Reading a minibinder's interface with a BFN domain

The surface our binder covers consists of an exposed strand, the loop that follows it and a neighbouring helix, all on a BFN domain-containing protein from Clostridia. The binder, a minibinder of 68 residues, lays its fourth strand alongside the target's strand and rests its first helix against the target's helix.

Target sequence: MIQMVVDKVGLDAESEQAIVLLKDVRGTTMLPIWVGPAEATAIALSIQGMKASRPLTCDLLKEIVDRLEAKVVMVLVTELKEQTYYATLVLGPPGGDNVEVDCRPSDGIALALRADAPIYVSEAVLAEAGVPSDQDSAGPIH

Starting binder: QSALVRAFAALVMAGDVELFDALIRRYLGDDDDDDDVRVTADGVTFWREGDRSYIQLGNVVVFRRRPQ

A model of the two together, with the target as the first chain:
């Protein structure tokens, strides 16, 4: 498992396409994940430190976890199978063992960001779908 | 927060093509032949590349195919 952070979120203003770009905190590997626009908006608001006027679905999920006195421990992107990414949300209830919940990577990431929980990607997923980062090319170009 | 940052948040929330195009025109103009120009105001960066225009604040990029 390799720890990743959200590097960028790209939203197409015209279509319902969006992409989340994860990056390896210690290397130069990135993982692009196509996501729905609602989930991309949720992730984008979190990384900008902004909130919607009403709670989004992921805000409600965080509140439910909090009201049950549980903890978001981590999100694991475990598998890429037939062009579909699989993720596991790991929750820590009070006084019990961790619980694993199947989720979309986009939902897991949106929740993890709200909880300041780490995001991990399996080495198998990175070997199949990871791309190198071009760190020395164009930063802001004048 | 500046008015431009609030406009960017609105783009993220709603995918407003008219707002997007208005911001691009205001900060980059209507010039189609200057793909090397980047403009930054209040932390928000505007540029064109290929057949797309881009508006970015921090780690969030909103983009759209350039109007013909």
């Amino acid at each position: 498992m390799i720890q990743m952070v959200v590097d960028k979120v790209g939203l197409d203003a015209e279509s319902e396409q969006a992409i989340v770009l994860l990056k390896d905190v210690r290397g130069t590997t990135m993982l692009p994940i196509w996501v729905g626009p609602a989930e991309a908006t949720a992730i984008a608001l979190s990384i900008q430190g902004m909130k919607a006027s009403r709670p989004l679905t992921c805000d409600l999920l965080k509140e439910i976890v909090d009201r049950l006195e549980a903890k978001v421990v981590m999100v694991l992107v475990t598998e890429l199978k037939e062009q579909t990414y699989y993720a596991t949300l790991v929750l820590g209830p009070p006084g019990g063992d961790n619980v694993e919940v199947d989720c979309r990577p986009s939902d897991g990431i949106a929740l993890a960001l709200r909880a300041d929980a780490p995001i991990y990607v399996s080495e198998a997923v990175l070997a199949e779908a990871g791309v190198p980062s071009d760190q020395d090319s164009a930063g802001p170009i004048h | 927060q500046s008015a431009l940052v609030r406009a960017f948040a609105a783009l993220v929330m709603a995918g407003d093509v008219e707002l997007f195009d208005a911001l691009i025109r205001r900060y980059l103009g209507d010039d189609d032949d200057d793909d090397d120009v980047r403009v930054t105001a209040d932390g928000v960066t505007f540029w064109r590349e290929g057949d797309r225009s881009y508006i970015q604040l921090g780690n969030v990029v909103v983009f759209r195919r350039r109007p013909q």

Nothing here is measured: the structures are computed, and each effect comes from comparing modelled interfaces. All mutations are in the binder, and each mutant is made from and judged against the template, our best design so far.

Problem. Loop residue G58 grazes target Q48, while V60, in the fourth strand, nestles against the target's A44, I47 and Q48. Are G58A and V60S together a help, a hindrance or neither for predicted binding?

Solution. A large hindrance, and the mutant cannot be reliably placed on the target. Polar serine probably suits that greasy patch poorly, though the lost flexibility of glycine could also matter.

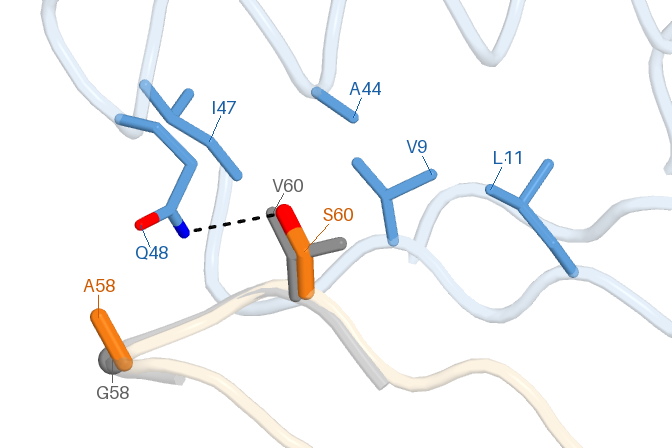
G58A and V60S near target A44, I47 and Q48, with old side chains gray, new ones orange and target residues blue. Dashes in these pictures mark polar contacts in a single prediction; the text follows the consensus of the predictions, so the two can differ.

Problem. Besides V60, the fourth strand carries F63, which lies across target G10, L11 and D12. Which label fits V60A with F63H: beneficial, detrimental or neutral?

Solution. Strongly detrimental in the prediction, again with no trustworthy placement. Both mutations remove hydrophobic surface from the pairing strand, and either could be responsible.

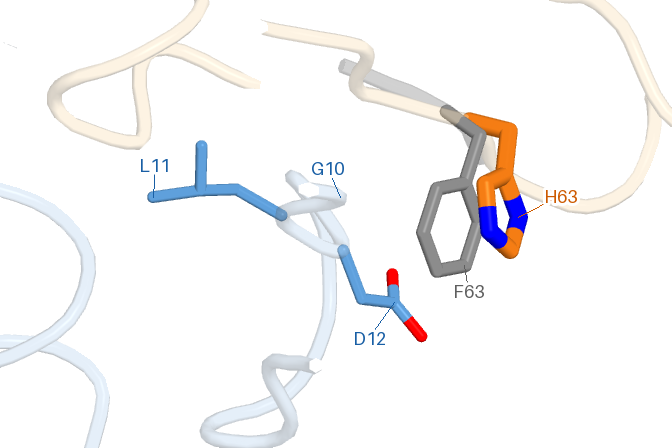
F63H, laid onto the template's pose, beside target G10, L11 and D12.

Problem. M13, in the first helix, touches target L45 and A52. Would M13W be worth keeping?

Solution. No, predicted binding declines. Tryptophan reaches target L56 but gives up both original partners. Its rigid ring probably cannot settle where flexible methionine fits.

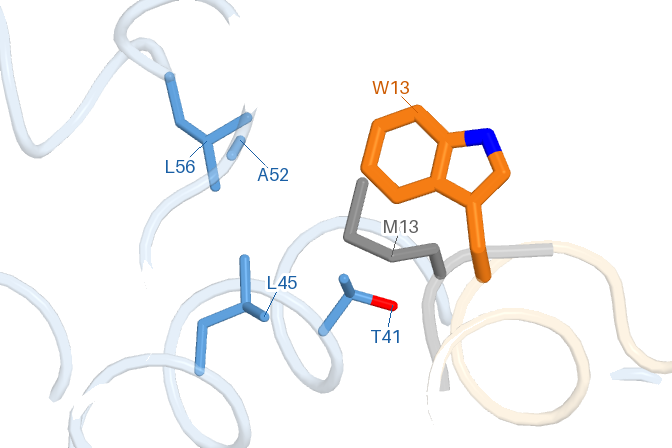
M13W among target T41, L45, A52 and L56.

Problem. F46, in the second strand, has no lasting contact with the target. What is your verdict on F46L: help, hindrance or neither?

Solution. Neither, by the prediction. Leucine also stays clear of the target, and presumably serves the fold well enough.

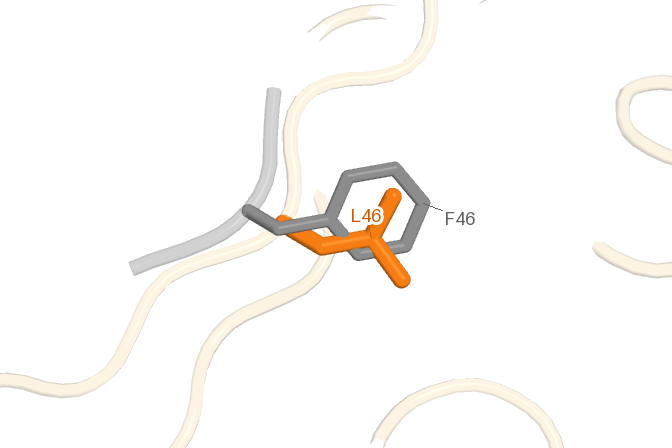
F46L, with no target residue close enough to draw.

Problem. L57, in the third strand, touches target Q48 and hydrogen-bonds to it through the backbone; V62, in the fourth, touches target A13. How would you label L57Y with V62A?

Solution. Strongly detrimental to modelled binding. Y57 keeps the Q48 contacts and binder V12 gains target L11, but A62 loses A13 and only skims L11. Lost bulk on the pairing strand is a plausible cause, although tyrosine is not cleared.

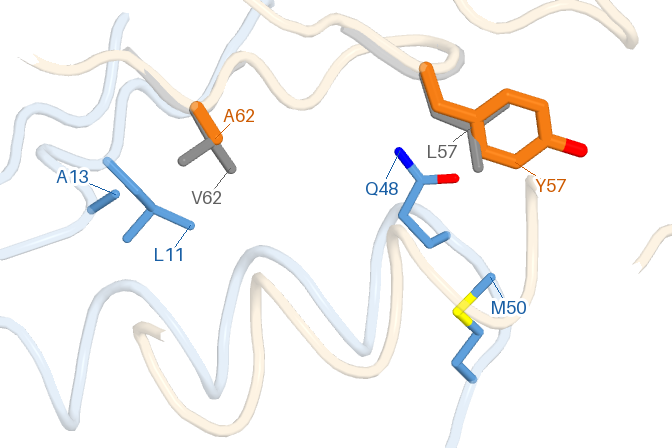
L57Y and V62A near target L11, A13, Q48 and M50.

Problem. Loop residue G15 brushes target A13, V17 in the second helix touches target E14, and loop residue D36 makes no regular contact. N59, in another loop, hydrogen-bonds to the backbones of target D7 and V9. Are G15P, V17P, D36S and N59R worth adopting together?

Solution. Yes, predicted binding improves, and this becomes the template. R59 keeps the V9 bond, bonds to the backbones of target V6 and I47, and lies against D7 and I47. Binder R64 gains target A13, while L57 loosens against Q48. Arginine's reach may bridge strand and helix, and the lightly touching prolines may stiffen the binder, but we cannot divide the credit.

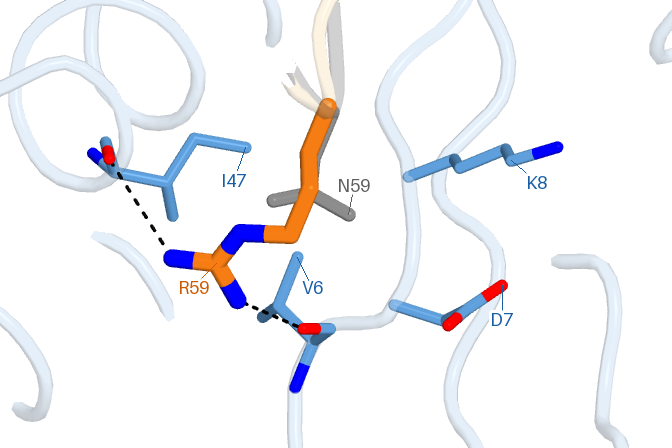
N59R with target V6, D7, K8 and I47.

Problem. Loop residue V37, like F46, sits away from the target. Do V37R and F46L help, hinder or do neither?

Solution. Neither, in the model. Both positions remain out of contact, and a new touch between binder V12 and target L11 brings no clear gain.

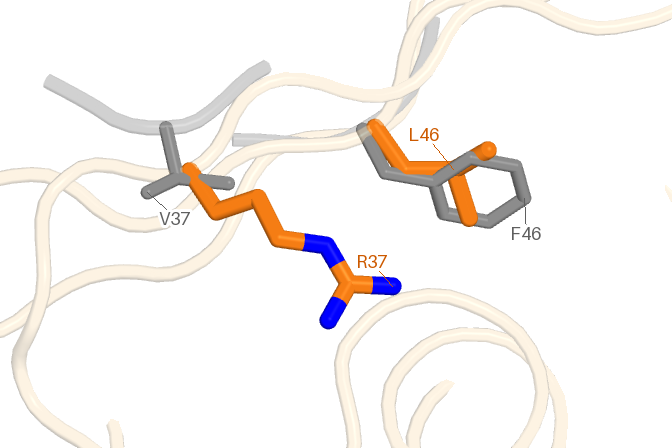
V37R and F46L, with no target residue within drawing range.

Problem. Y54, in the third strand, holds no steady contact with the target. Is Y54L beneficial, detrimental or neutral?

Solution. Neutral for predicted binding. Leucine finds no partner either, so this template seems not to need the ring.

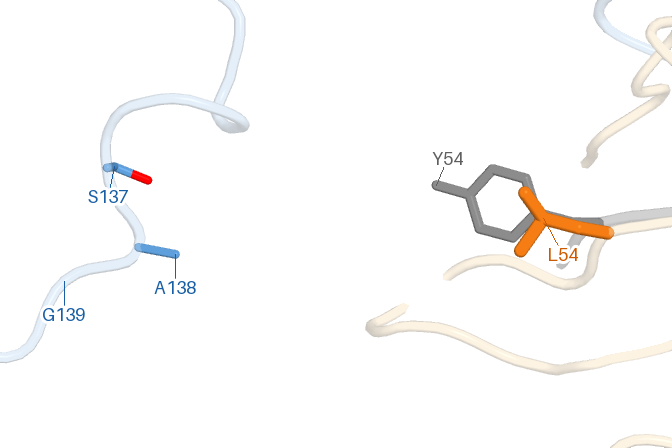
Y54L near target S137, A138 and G139.

Problem. R52, on the same strand, also lacks a regular partner. Would you keep R52Y?

Solution. Yes, modelled binding improves, and we have a new template. Tyrosine makes no steady contact here, though binder P15 settles against target E14. The contacts do not really explain the gain.

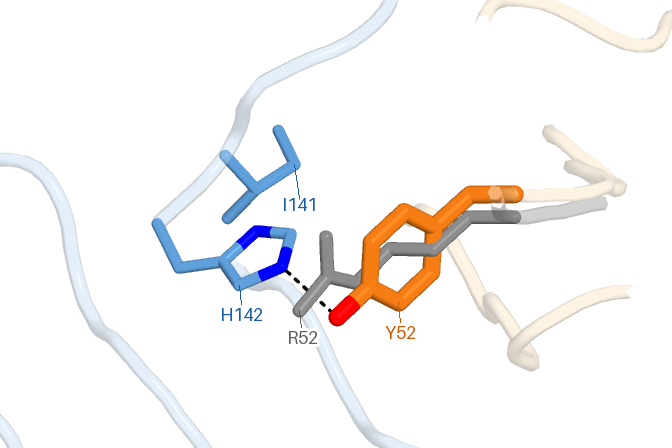
R52Y near target I141 and H142.

Problem. P15 and P17 touch target E14, Y52 has no firm partner, and R59 spans target V6, D7, V9 and I47. What is your verdict on the reversions P15G, P17V, Y52R and R59N?

Solution. A predicted hindrance. N59 bonds to target D7 again but loses V6 and I47, and binder D16 and R64 let go of target A13. Regained contacts with target T41 and Q48 apparently do not compensate. Since S36 remains, it seems insufficient for the earlier gains.

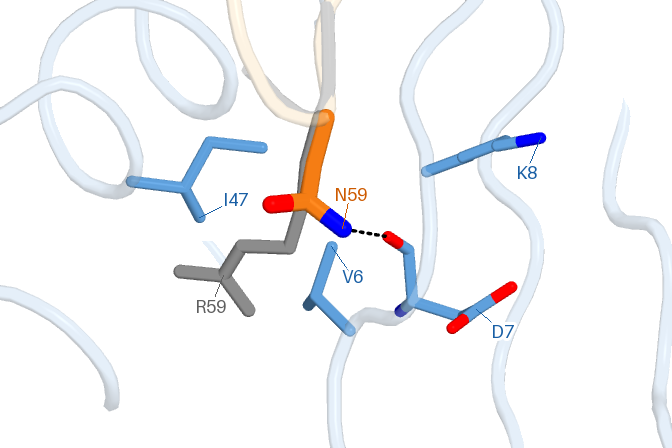
R59N beside target V6, D7, K8 and I47.

Problem. G58 still only grazes target Q48. Which label would you give G58Y?

Solution. Neutral, as computed. Tyrosine leans on Q48, and binder V12, E49 and F63 pick up target L11, P140 and H142 respectively. More contact need not mean a better design. The tolerance of a large residue here also points toward V60S as the trouble in our first mutant.

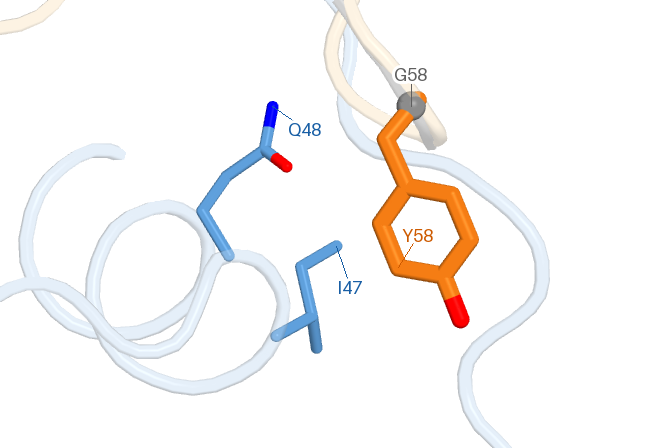
G58Y beside target I47 and Q48.

Problem. V12, in the first helix, makes a backbone hydrogen bond to target T41, while loop residue D51 has no lasting contact. Should we adopt V12I with D51E?

Solution. Yes, predicted binding improves, and both enter the template. I12 keeps the bond and fits against target L11, T41 and L45, and binder V62 gains L11. Isoleucine's extra carbon plausibly fills space between the target's strand and helix. E51 stays out of contact, but its share is untested.

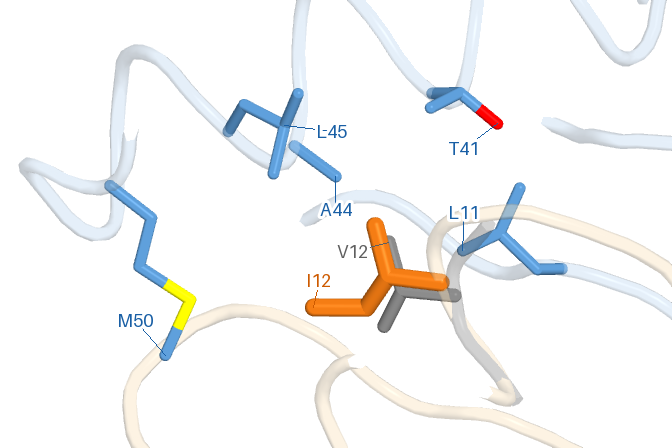
V12I among target L11, T41, A44, L45 and M50.

Problem. A9, in the first helix, just reaches target M50; S53, in the third strand, has no steady partner. Are A9E and S53E a help, a hindrance or neither?

Solution. Neither, the prediction says. E9 rests on M50, but binder I12 slips from target T41 and L45, and R64 from target A13. Gains and losses may cancel.

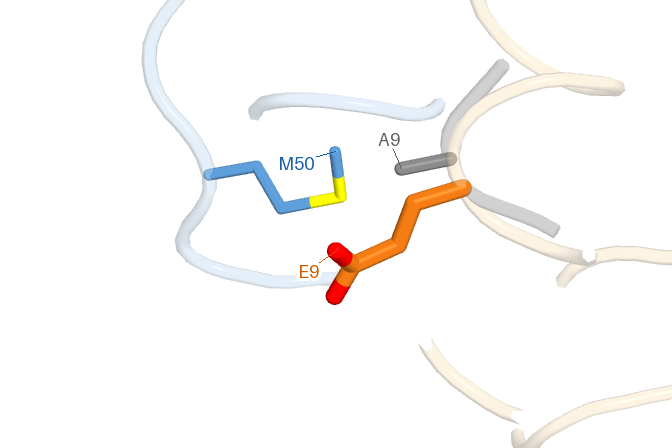
A9E beside target M50.

Problem. A9 skims target M50, and F63 now touches the target's tail at P140 and I141 as well as G10, L11 and D12. Choose a label for A9Q with F63M.

Solution. Detrimental to predicted binding. Q9 meets M50, and M63 keeps the backbone pairing but otherwise touches only G10. Binder Y52, Y54 and V61, which reach the tail in this template, lose it too. A flat ring probably helps hold the tail in place, though A9Q may contribute.

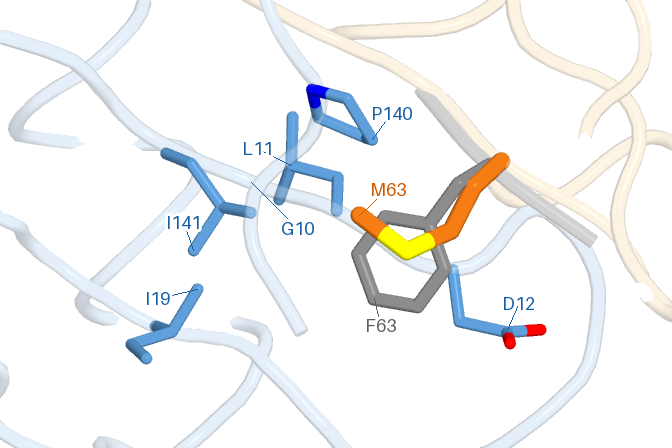
F63M with target G10, L11, D12, P140 and I141.

Problem. In the first helix, F8 brushes target Q48, I12 meets target L11, T41 and L45, and M13 touches L45. F63 covers the target's strand and tail. Are F8L, I12F, M13P and F63Y worth keeping?

Solution. No, modelled binding falls steeply. Y63 preserves phenylalanine's contacts, but L8 loses touch, F12 and P13 both lose L45, and the backbone bond to T41 disappears. Binder P15 gains contacts while D16, P17 and V62 shed some. Proline beside a bulky ring may distort the helix, though no mutation is isolated.

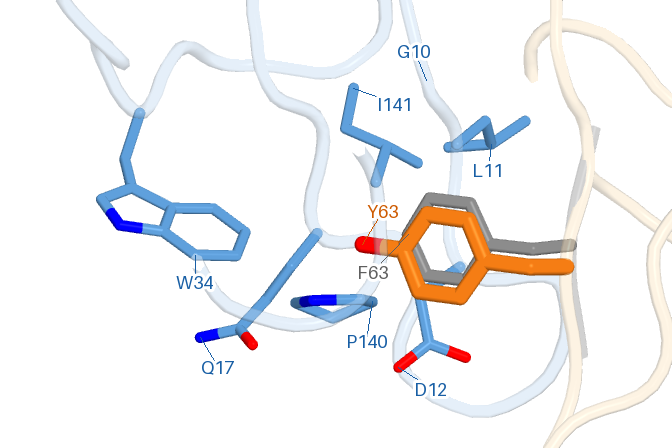
F63Y with target G10, L11, D12, W34, P140 and I141.

Problem. V5, in the first helix, lightly touches target M50, and R59 engages target V6, D7, V9 and I47. What is your verdict on V5M with R59K?

Solution. No real predicted help or hindrance. M5 has no steady contact, while lysine reproduces arginine's, suggesting that either long, positive side chain serves beside acidic D7. Binder L57 regains contact with target Q48 as I12 and V62 lose target L11.

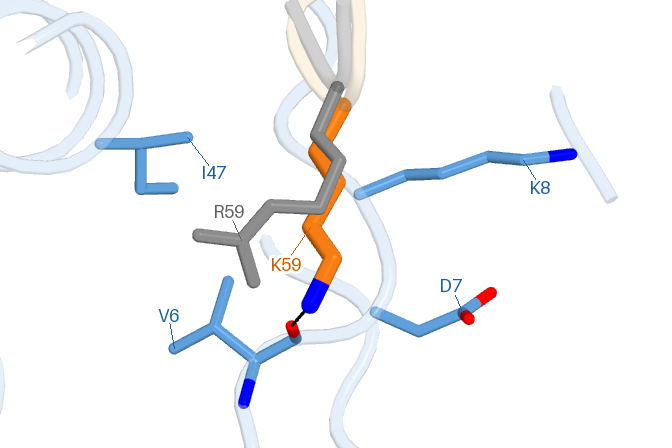
R59K with target V6, D7, K8 and I47.

Problem. Return to A9, at the fringe of target M50. Is A9E alone beneficial, detrimental or neutral?

Solution. Neutral in the model. Glutamate gains M50, but I12 again loses side-chain contact with target T41 and L45, and binder L57 loses its bond to target Q48. The longer side chain seems merely to trade contacts.

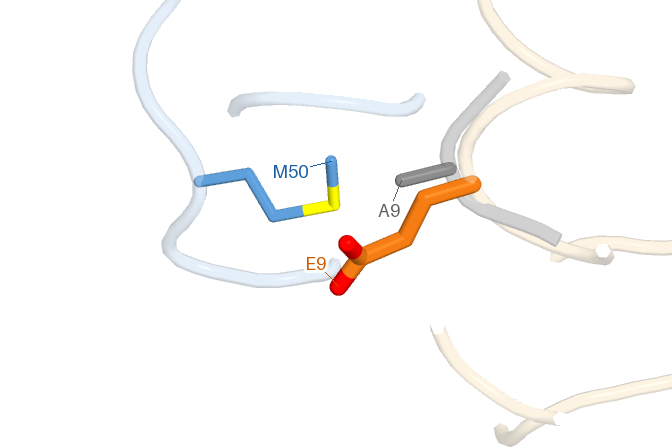
A9E next to target M50.

Problem. R66, in the loop after the fourth strand, does not regularly touch the target. Would R66K be worth keeping?

Solution. Not especially; predicted binding hardly changes. Lysine keeps the charge and likewise finds no partner.

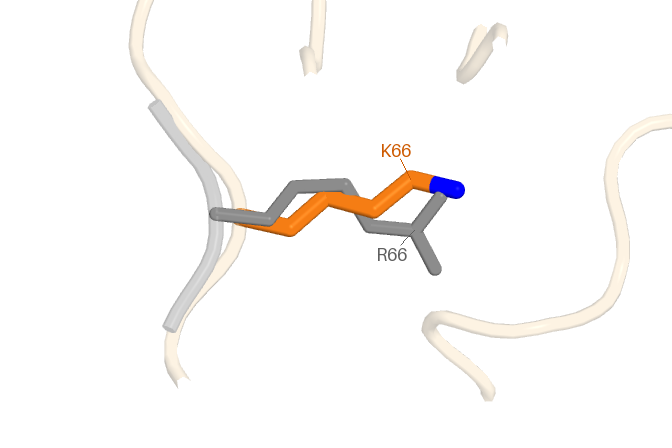
R66K, with no target residue near enough to show.

The best design is therefore the template carrying V12I, G15P, V17P, D36S, D51E, R52Y and N59R. Its interface is confidently modelled, and it is predicted to bind far better than the start.

Final binder: QSALVRAFAALIMAPDPELFDALIRRYLGDDDDDDSVRVTADGVTFWREGEYSYIQLGRVVVFRRRPQ

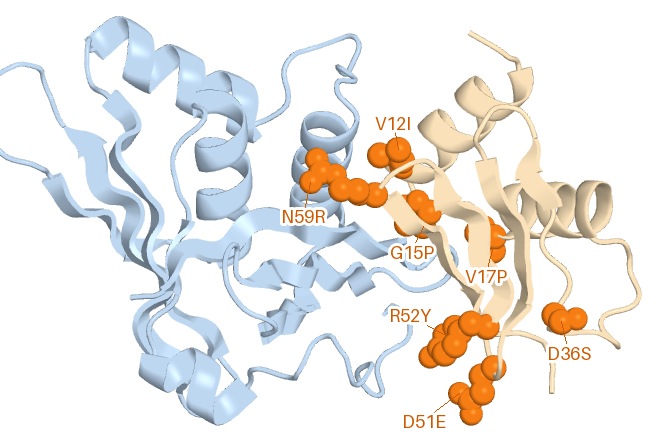
The whole final complex, with the target pale blue, the binder pale orange and side chains that differ from the start as orange spheres.

What, then, does this target want? The predictions favor a binder strand whose backbone, at positions 59, 61 and 63, pairs with target V9, L11 and A13. They favor valine at 60 against the target's helix, valine at 62 over L11 and A13, and phenylalanine at 63 between strand and tail. Arginine or lysine suits 59, and binder R64 keeps a salt bridge to target E14.

In the binder's first helix, they favor isoleucine at 12 and methionine at 13, both against target L45. Prolines at 15 and 17 belong to a favorable combination, and tyrosine at 52 helps on its own, perhaps through its eventual contact with target P140.

The predictions argue against tryptophan at 13, and against combinations that shrink 60 or 62, replace the ring at 63 with methionine, or put proline and extra bulk into the first helix. Added bulk at 9 or 58, and the swaps tried at 37, 46, 54 and 66, bring no predicted advantage.